Side-chain replacements in an antibody Fv against RelE

The target is RelE, the mRNA-degrading endonuclease of a RelBE toxin-antitoxin system from Actinomycetota.

Target sequence: MTEGEPYELVLTPPATRALRDKLPEPVAVAVIEFLTTALIGNPQRVGKALRDDLAGIWSARRGTYRVLYRINEAQREVVVLRIEHRRDVYRPF

Starting antibody: VH: EVQLVQSGAEVKKPGSSVKVSCKASGYTFTDDVIHWVRQAPGQGLEWIGEIDFLFGLTNYNQKFKDRATLTVDKSTSTAYMELSSLRSEDTAVYYCAREGEDRNLYEYLDIWGQGTLVTVSS VL: DIQMTQSPSSVSASVGDRVTITCKASQGIIKALAWYQQKPGKSPKLLIYAGNNLYSGVPSRFSDSGSGTDFTLTISSLQPEDFATYFCQQSYSDPWTFGGGTKVEIK

In silico complex, binder last:
Amino acid sequence: MTEGEPYELVLTPPATRALRDKLPEPVAVAVIEFLTTALIGNPQRVGKALRDDLAGIWSARRGTYRVLYRINEAQREVVVLRIEHRRDVYRPF
Amino acid sequence: EVQLVQSGAEVKKPGSSVKVSCKASGYTFTDDVIHWVRQAPGQGLEWIGEIDFLFGLTNYNQKFKDRATLTVDKSTSTAYMELSSLRSEDTAVYYCAREGEDRNLYEYLDIWGQGTLVTVSS
Amino acid sequence: DIQMTQSPSSVSASVGDRVTITCKASQGIIKALAWYQQKPGKSPKLLIYAGNNLYSGVPSRFSDSGSGTDFTLTISSLQPEDFATYFCQQSYSDPWTFGGGTKVEIK
Repeated sequence: MTEGEPYELVLTPPATRALRDKLPEPVAVAVIEFLTTALIGNPQRVGKALRDDLAGIWSARRGTYRVLYRINEAQREVVVLRIEHRRDVYRPF
Repeated sequence: EVQLVQSGAEVKKPGSSVKVSCKASGYTFTDDVIHWVRQAPGQGLEWIGEIDFLFGLTNYNQKFKDRATLTVDKSTSTAYMELSSLRSEDTAVYYCAREGEDRNLYEYLDIWGQGTLVTVSS
Repeated sequence: DIQMTQSPSSVSASVGDRVTITCKASQGIIKALAWYQQKPGKSPKLLIYAGNNLYSGVPSRFSDSGSGTDFTLTISSLQPEDFATYFCQQSYSDPWTFGGGTKVEIK
């Protein structure tokens, strides 16, 4: 197992827009730090695998905000899909 | 054992304010969301609002937004609810509760404080 | 605001009876509903969340059904410790709202 190397971080356009335009500034700062440190270090440990209609997606918490992502083990990357307030995350993708 | 421990009962006069505390016991708040809910004697439950412990961001029931203030103290793992301009109909038990979330991202209140009776009388 | 209408307001029942409690949302909430039990002088306790998921330590005699607007809590065989007030609560939209409660009493 290649446990020591960090994952590559991939931001989708919705995730990029959230960080730039939609999140409160202190949330955006904290999320950027989380994405570039803890998330790429161990994405399975810092979040939880979702179930049912959301199977294949992972969720990590930052207060009332959620980072939704996929883990691509074949290419060793974490693809950040959405960063939203938790009230918004169970709406359709 | 994980618990939420609230401050003791309060007797207040109309027009005054009350501040209720809610402290984590058996663990430390880090990124929790704490909700506040009240129950007037013999009545149902009414949601006041929520606060995230990480950022201090709040969301209020519009009914209370002009009078309620939710805050947190990270160093003590304590959440606070202050209600101002008290009147007799604010007499209630005030609860704090921790938000839980399932693997489908549905939310619920899994741990409740013991409640704080606030009595408003002249 | 999403109004939660709960019925009946009270029910008298005996140990061993099947008890059903209904909760109706004023608009669709998918499965964003939880049920709580409250005994006199105590804080509410979570029973069921998000479509028949029993919270830890809750007996299997408790179940719920429904989706969208109409939900039912069922106690299949009432036990002495089940005499309490039951509340539904939606978490779909702010403000979070509760049903008016159903008091289950000894007949």

Every structure and binding outcome here is a prediction from a modelled interface, not a measurement.

The first mutant puts serine in place of heavy Asp52, numbering each chain sequentially. The aspartate rests against target Gly63 and Thr64 and hydrogen-bonds to the threonine's backbone and side chain. Predicted binding moves sharply downward from the starting antibody, which remains the working design. Serine touches only Gly63, probably because it is too short to keep those bonds.

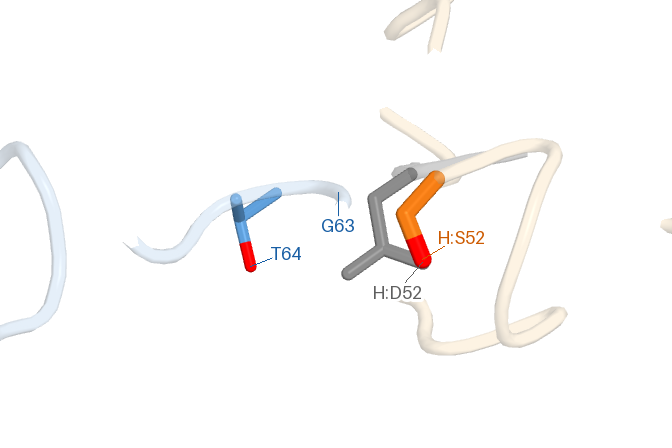
Serine (orange) in place of heavy Asp52 (gray), with target Gly63 and Thr64 (blue). Only one of the repeated predictions is pictured each time, with dashes for its possible hydrogen bonds; the text goes by what most predictions agree on, which may be fewer bonds.

Next comes tyrosine in place of heavy Arg103, which lies against target Lys48 and the like-charged Arg51, hydrogen-bonds to the Ala49 backbone, and pairs backbone to backbone with Arg51. Predicted affinity is retained, and the working design stands. Tyrosine keeps the packing and backbone pairing, and relief of charge repulsion may offset the lost Ala49 bond.

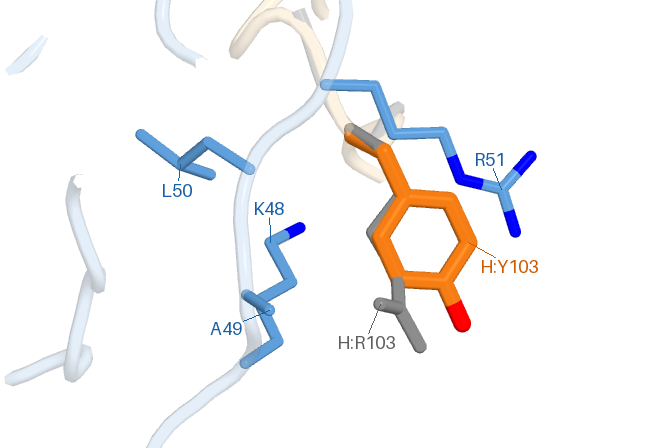
Tyrosine in place of heavy Arg103, with target Lys48 through Arg51.

Asparagine in place of heavy Asp52 is paired with serine in place of heavy Asp102. The old residues bond to target Thr64 and, through the backbone, Lys48, respectively. Modelled association seems to deteriorate greatly. No reliable pose emerges, so contacts cannot explain the loss.

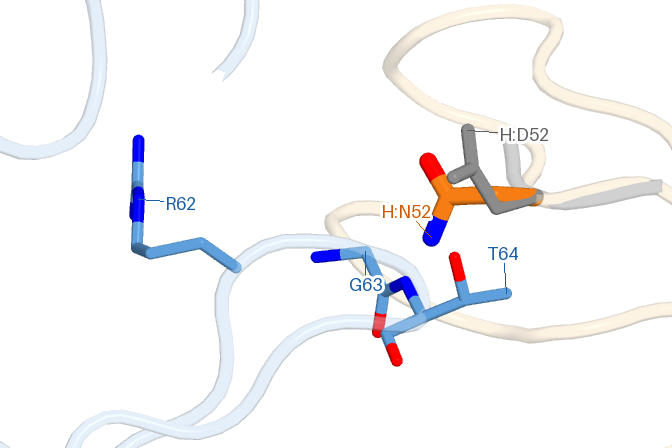
Asparagine in place of heavy Asp52, laid onto the earlier pose beside target Arg62, Gly63 and Thr64.

Tyrosine in place of heavy Arg103, the neighbor of target Lys48 and Arg51, now accompanies leucine in place of light Ile30, which touches target Tyr90. This mutant is expected to keep the working design's affinity and is not adopted. Tyrosine sits as before, while leucine only grazes Tyr90, suggesting that this contact contributes little.

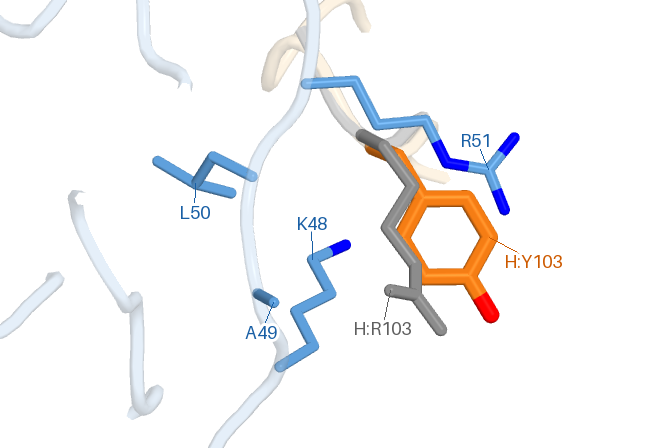
Tyrosine in place of heavy Arg103, near target Lys48, Ala49, Leu50 and Arg51.

Another mutant has tryptophan in place of heavy Asp31, whose backbone bonds to target Arg61, and leucine in place of heavy Arg103, beside target Lys48 and Arg51. Per the model, binding moves downward. Tryptophan leans on Arg61 without the bond, and heavy Phe55 loses target Arg62. Leucine makes the contacts tyrosine did, which casts suspicion on tryptophan, though neither replacement is isolated.

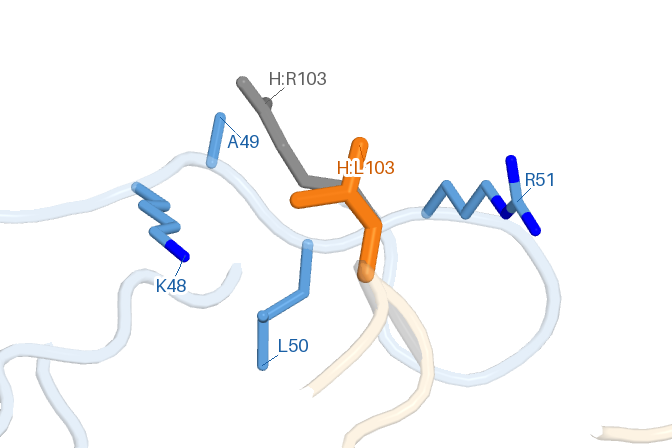
Leucine in place of heavy Arg103, with target Lys48 through Arg51.

Methionine in place of light Ile30 again changes a neighbor of target Tyr90. Predicted affinity is about the same, and isoleucine stays. Methionine hardly reaches the ring, further suggesting that close packing here is dispensable.

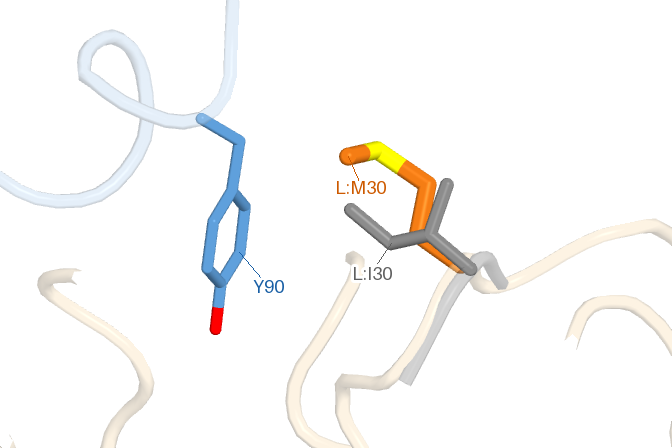
Methionine in place of light Ile30, with target Tyr90.

Aspartate in place of light Ser91 comes with threonine in place of light Asp94. The serine's backbone bonds to target Tyr90, and Asp94 forms a salt bridge with target Arg87. Association seems to deteriorate in the model. The new aspartate finds no steady partner, threonine merely touches Arg87, and heavy Glu101 loses target Arg66 and its backbone bond to Lys48. An acid at light 91 apparently cannot stand in for one at 94.

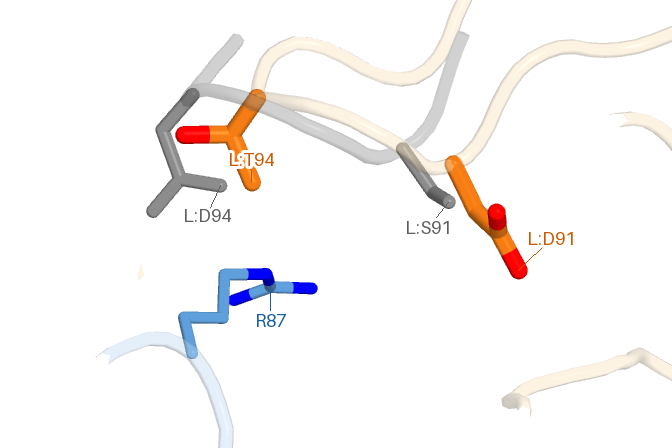
Aspartate in place of light Ser91 and threonine in place of light Asp94, with target Arg87.

Leucine in place of heavy Asp52, the partner of target Thr64, is combined with tyrosine in place of heavy Arg103, beside target Lys48 and Arg51. The mutant is predicted to lose much of its affinity, and its pose is uncertain. Since tyrosine alone is neutral, the likely cause is leucine, whose side chain cannot hydrogen-bond.

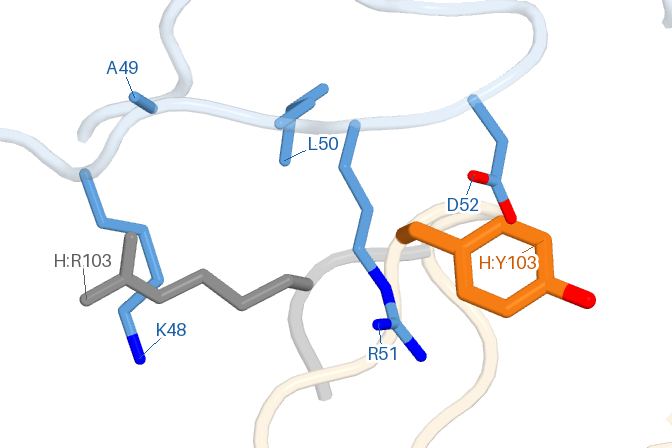
Tyrosine in place of heavy Arg103, with target Lys48 through Asp52.

Tyrosines go in place of heavy Glu101, which forms salt bridges with target Lys48 and Arg66, and heavy Asn104, which hydrogen-bonds to target Asp52. Computed binding moves far downward. Tyr101 lies against target Lys48, Arg61 and Arg66, and Tyr104 against target Arg51 and Asp52. Ring packing seems a poor exchange for the lost polar interactions, though each replacement's share is unknown.

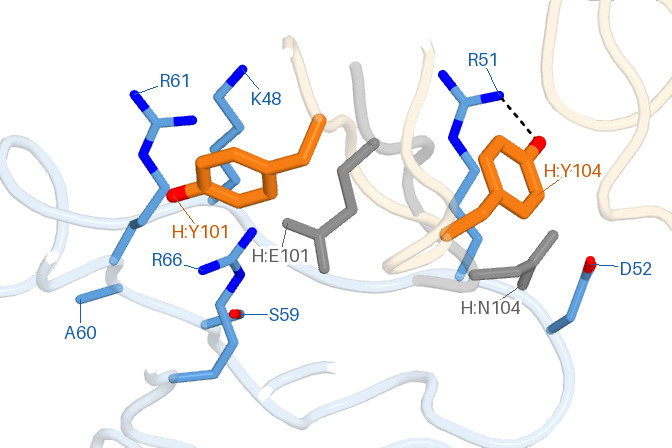
Tyrosines in place of heavy Glu101 and Asn104, with target Lys48, Arg51, Asp52, Arg61 and Arg66.

Tyrosine goes in place of heavy Glu50, which forms salt bridges with target Arg86 and Arg87. Predicted affinity is improved, and this becomes the working design. Tyrosine packs against target Thr64 and Arg86 and hydrogen-bonds to His85. With other acids already near those arginines, filling space here may be worth more than charge.

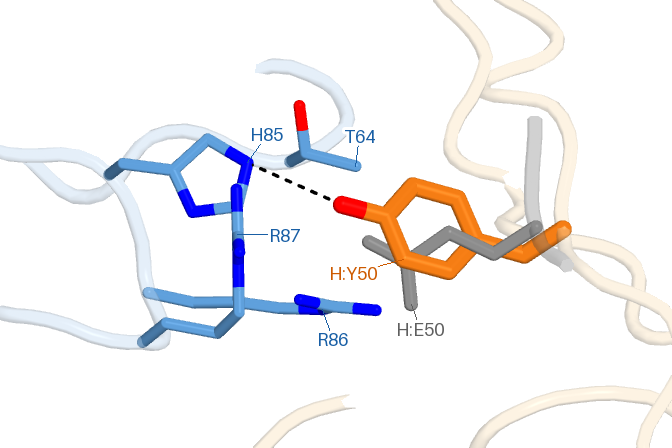
Tyrosine in place of heavy Glu50, with target Thr64, His85, Arg86 and Arg87.

On this background, histidine in place of heavy Asp52 joins glutamine in place of light Asp94. The aspartates engage target Thr64 and Arg87, respectively. Modelled association seems to deteriorate severely, with no dependable pose to interpret. The result fits the earlier losses at heavy 52, although glutamine may contribute.

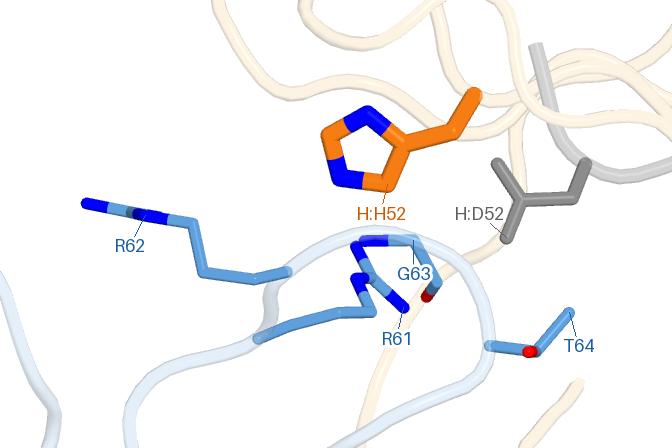
Histidine in place of heavy Asp52, with target Arg61 through Thr64.

Isoleucine in place of heavy Val33, which touches target Thr64, comes with threonine in place of heavy Glu107, which forms a salt bridge with target Arg86. The mutant is expected to gain affinity, and both replacements enter the working design. Isoleucine also reaches target Gly63, threonine brushes Arg66, Arg86 and Arg87, and heavy Glu99 and Glu101 gain salt bridges to target Arg61. Fuller packing, rearranged charge pairs or both could be responsible.

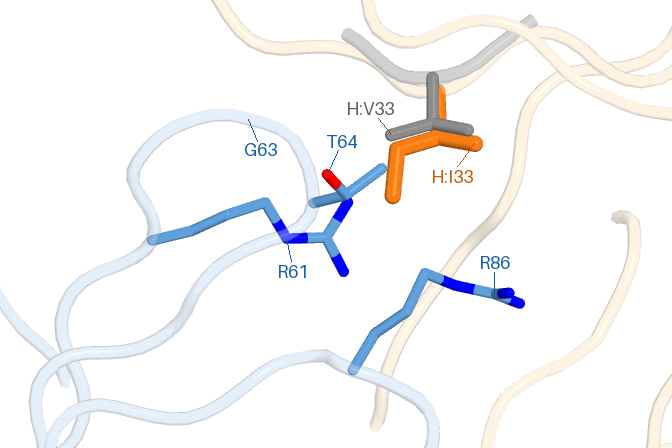
Isoleucine in place of heavy Val33, with target Arg61, Gly63, Thr64 and Arg86.

Leucine in place of light Ile30, which contacts target Tyr90, is now tried alone. Predicted binding moves neither up nor down, so isoleucine remains. Leucine also rests on Tyr90, and these similar side chains appear interchangeable.

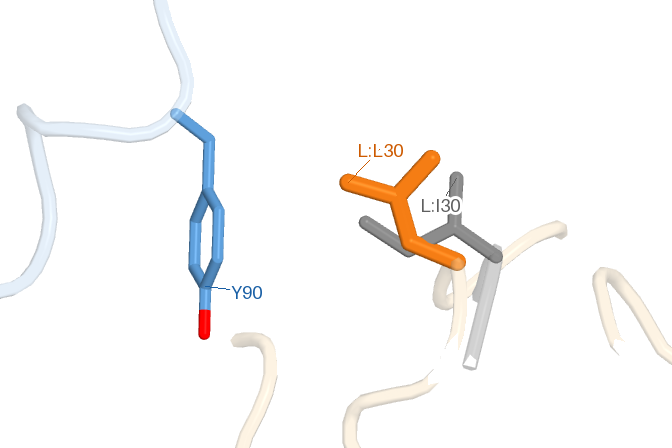
Leucine in place of light Ile30, with target Tyr90.

Threonine in place of heavy Leu54 accompanies glutamine in place of heavy Glu101. The leucine covers target Arg62 and Gly63, while the glutamate pairs with Arg61 and Arg66 and bonds through its backbone to Lys48. Predicted affinity is diminished. Threonine keeps the packing and adds a bond to the Gly63 backbone, but glutamine holds only a hydrogen bond to Arg66. The lost charge is a plausible cause, though it is not tested alone.

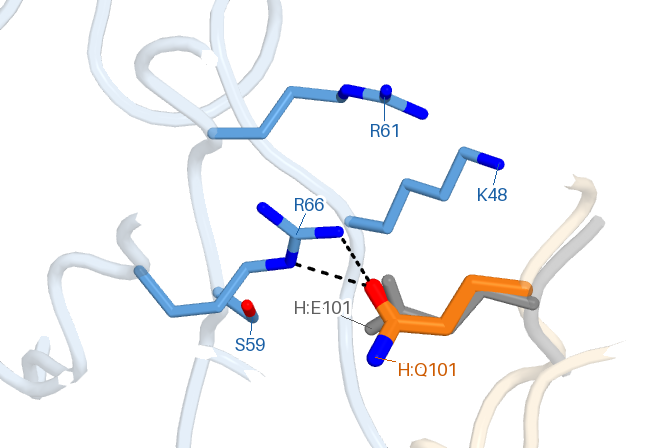
Glutamine in place of heavy Glu101, with target Lys48, Ser59, Arg61 and Arg66.

Tyrosine in place of heavy Arg103, still beside target Lys48 and Arg51, is paired with serine in place of light Pro95, which has no steady target contact. Modelled association seems to improve, and both are carried forward. Tyrosine makes its familiar contacts and serine makes no lasting ones. Target Arg61 now pairs with heavy Asp31 instead of Glu99 and Glu101. Tyrosine was neutral earlier, so the gain may reflect serine loosening its loop or the changed background; the contacts do not settle it.

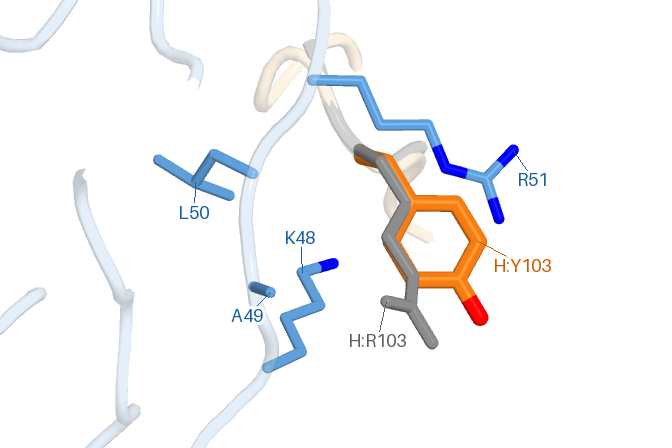
Tyrosine in place of heavy Arg103, beside target Lys48 through Arg51.

Glutamate goes in place of heavy Tyr50, which now touches target Thr64 and hydrogen-bonds to Arg86, and aspartate in place of heavy Glu101, which pairs with target Lys48 and Arg66. The mutant is predicted to lose a great deal of affinity and is set aside. Both acids form salt bridges, but the ring's packing disappears, as do the backbone bonds from heavy 101 and 102 to Lys48. Charge pairing alone seems insufficient without shape and reach.

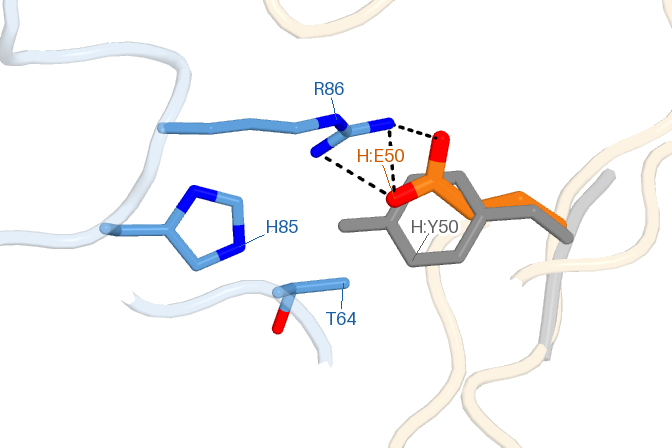
Glutamate in place of heavy Tyr50, with target Thr64, His85 and Arg86.

The best design overall carries heavy Ile33, Tyr50, Tyr103 and Thr107 with light Ser95. It is predicted to bind far better than the starting antibody, through a confidently modelled interface.

Final antibody: VH: EVQLVQSGAEVKKPGSSVKVSCKASGYTFTDDIIHWVRQAPGQGLEWIGYIDFLFGLTNYNQKFKDRATLTVDKSTSTAYMELSSLRSEDTAVYYCAREGEDYNLYTYLDIWGQGTLVTVSS VL: DIQMTQSPSSVSASVGDRVTITCKASQGIIKALAWYQQKPGKSPKLLIYAGNNLYSGVPSRFSDSGSGTDFTLTISSLQPEDFATYFCQQSYSDSWTFGGGTKVEIK

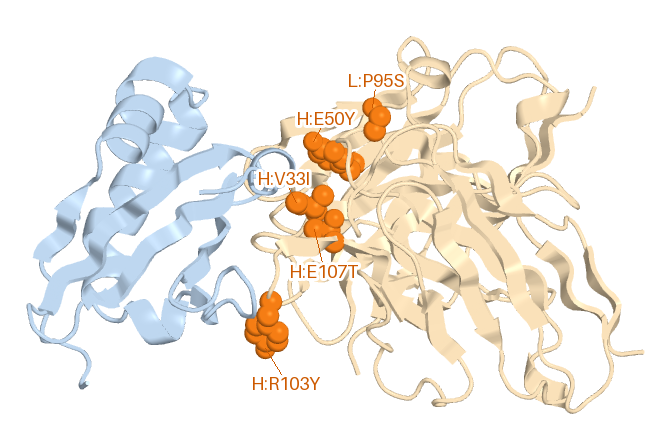
The final complex, with the target pale blue, the antibody pale orange and the replaced side chains as orange spheres.

Against this arginine-rich surface, the predictions favor well-placed acids combined with close packing. They most consistently favor aspartate at heavy 52, bonded to target Thr64, since every mutant that replaces it fares far worse. Around it, they favor tyrosine at heavy 50 against target Thr64 and Arg86, and isoleucine at heavy 33, tested only together with threonine at heavy 107. Glutamate appears preferred at heavy 101, facing target Lys48 and Arg66, as does aspartate at heavy 31 and light 94, though that evidence comes from paired replacements. Heavy Phe55 and Leu105 supply hydrophobic contacts but are never varied.

Light 30 tolerates leucine or methionine, and heavy 103 accepts a tyrosine that preserves backbone pairing with target Arg51, with a predicted gain alongside light Ser95. The predictions argue against replacing heavy Asp52, shortening or neutralizing heavy Glu101, and assuming that every target arginine is best met with another acid.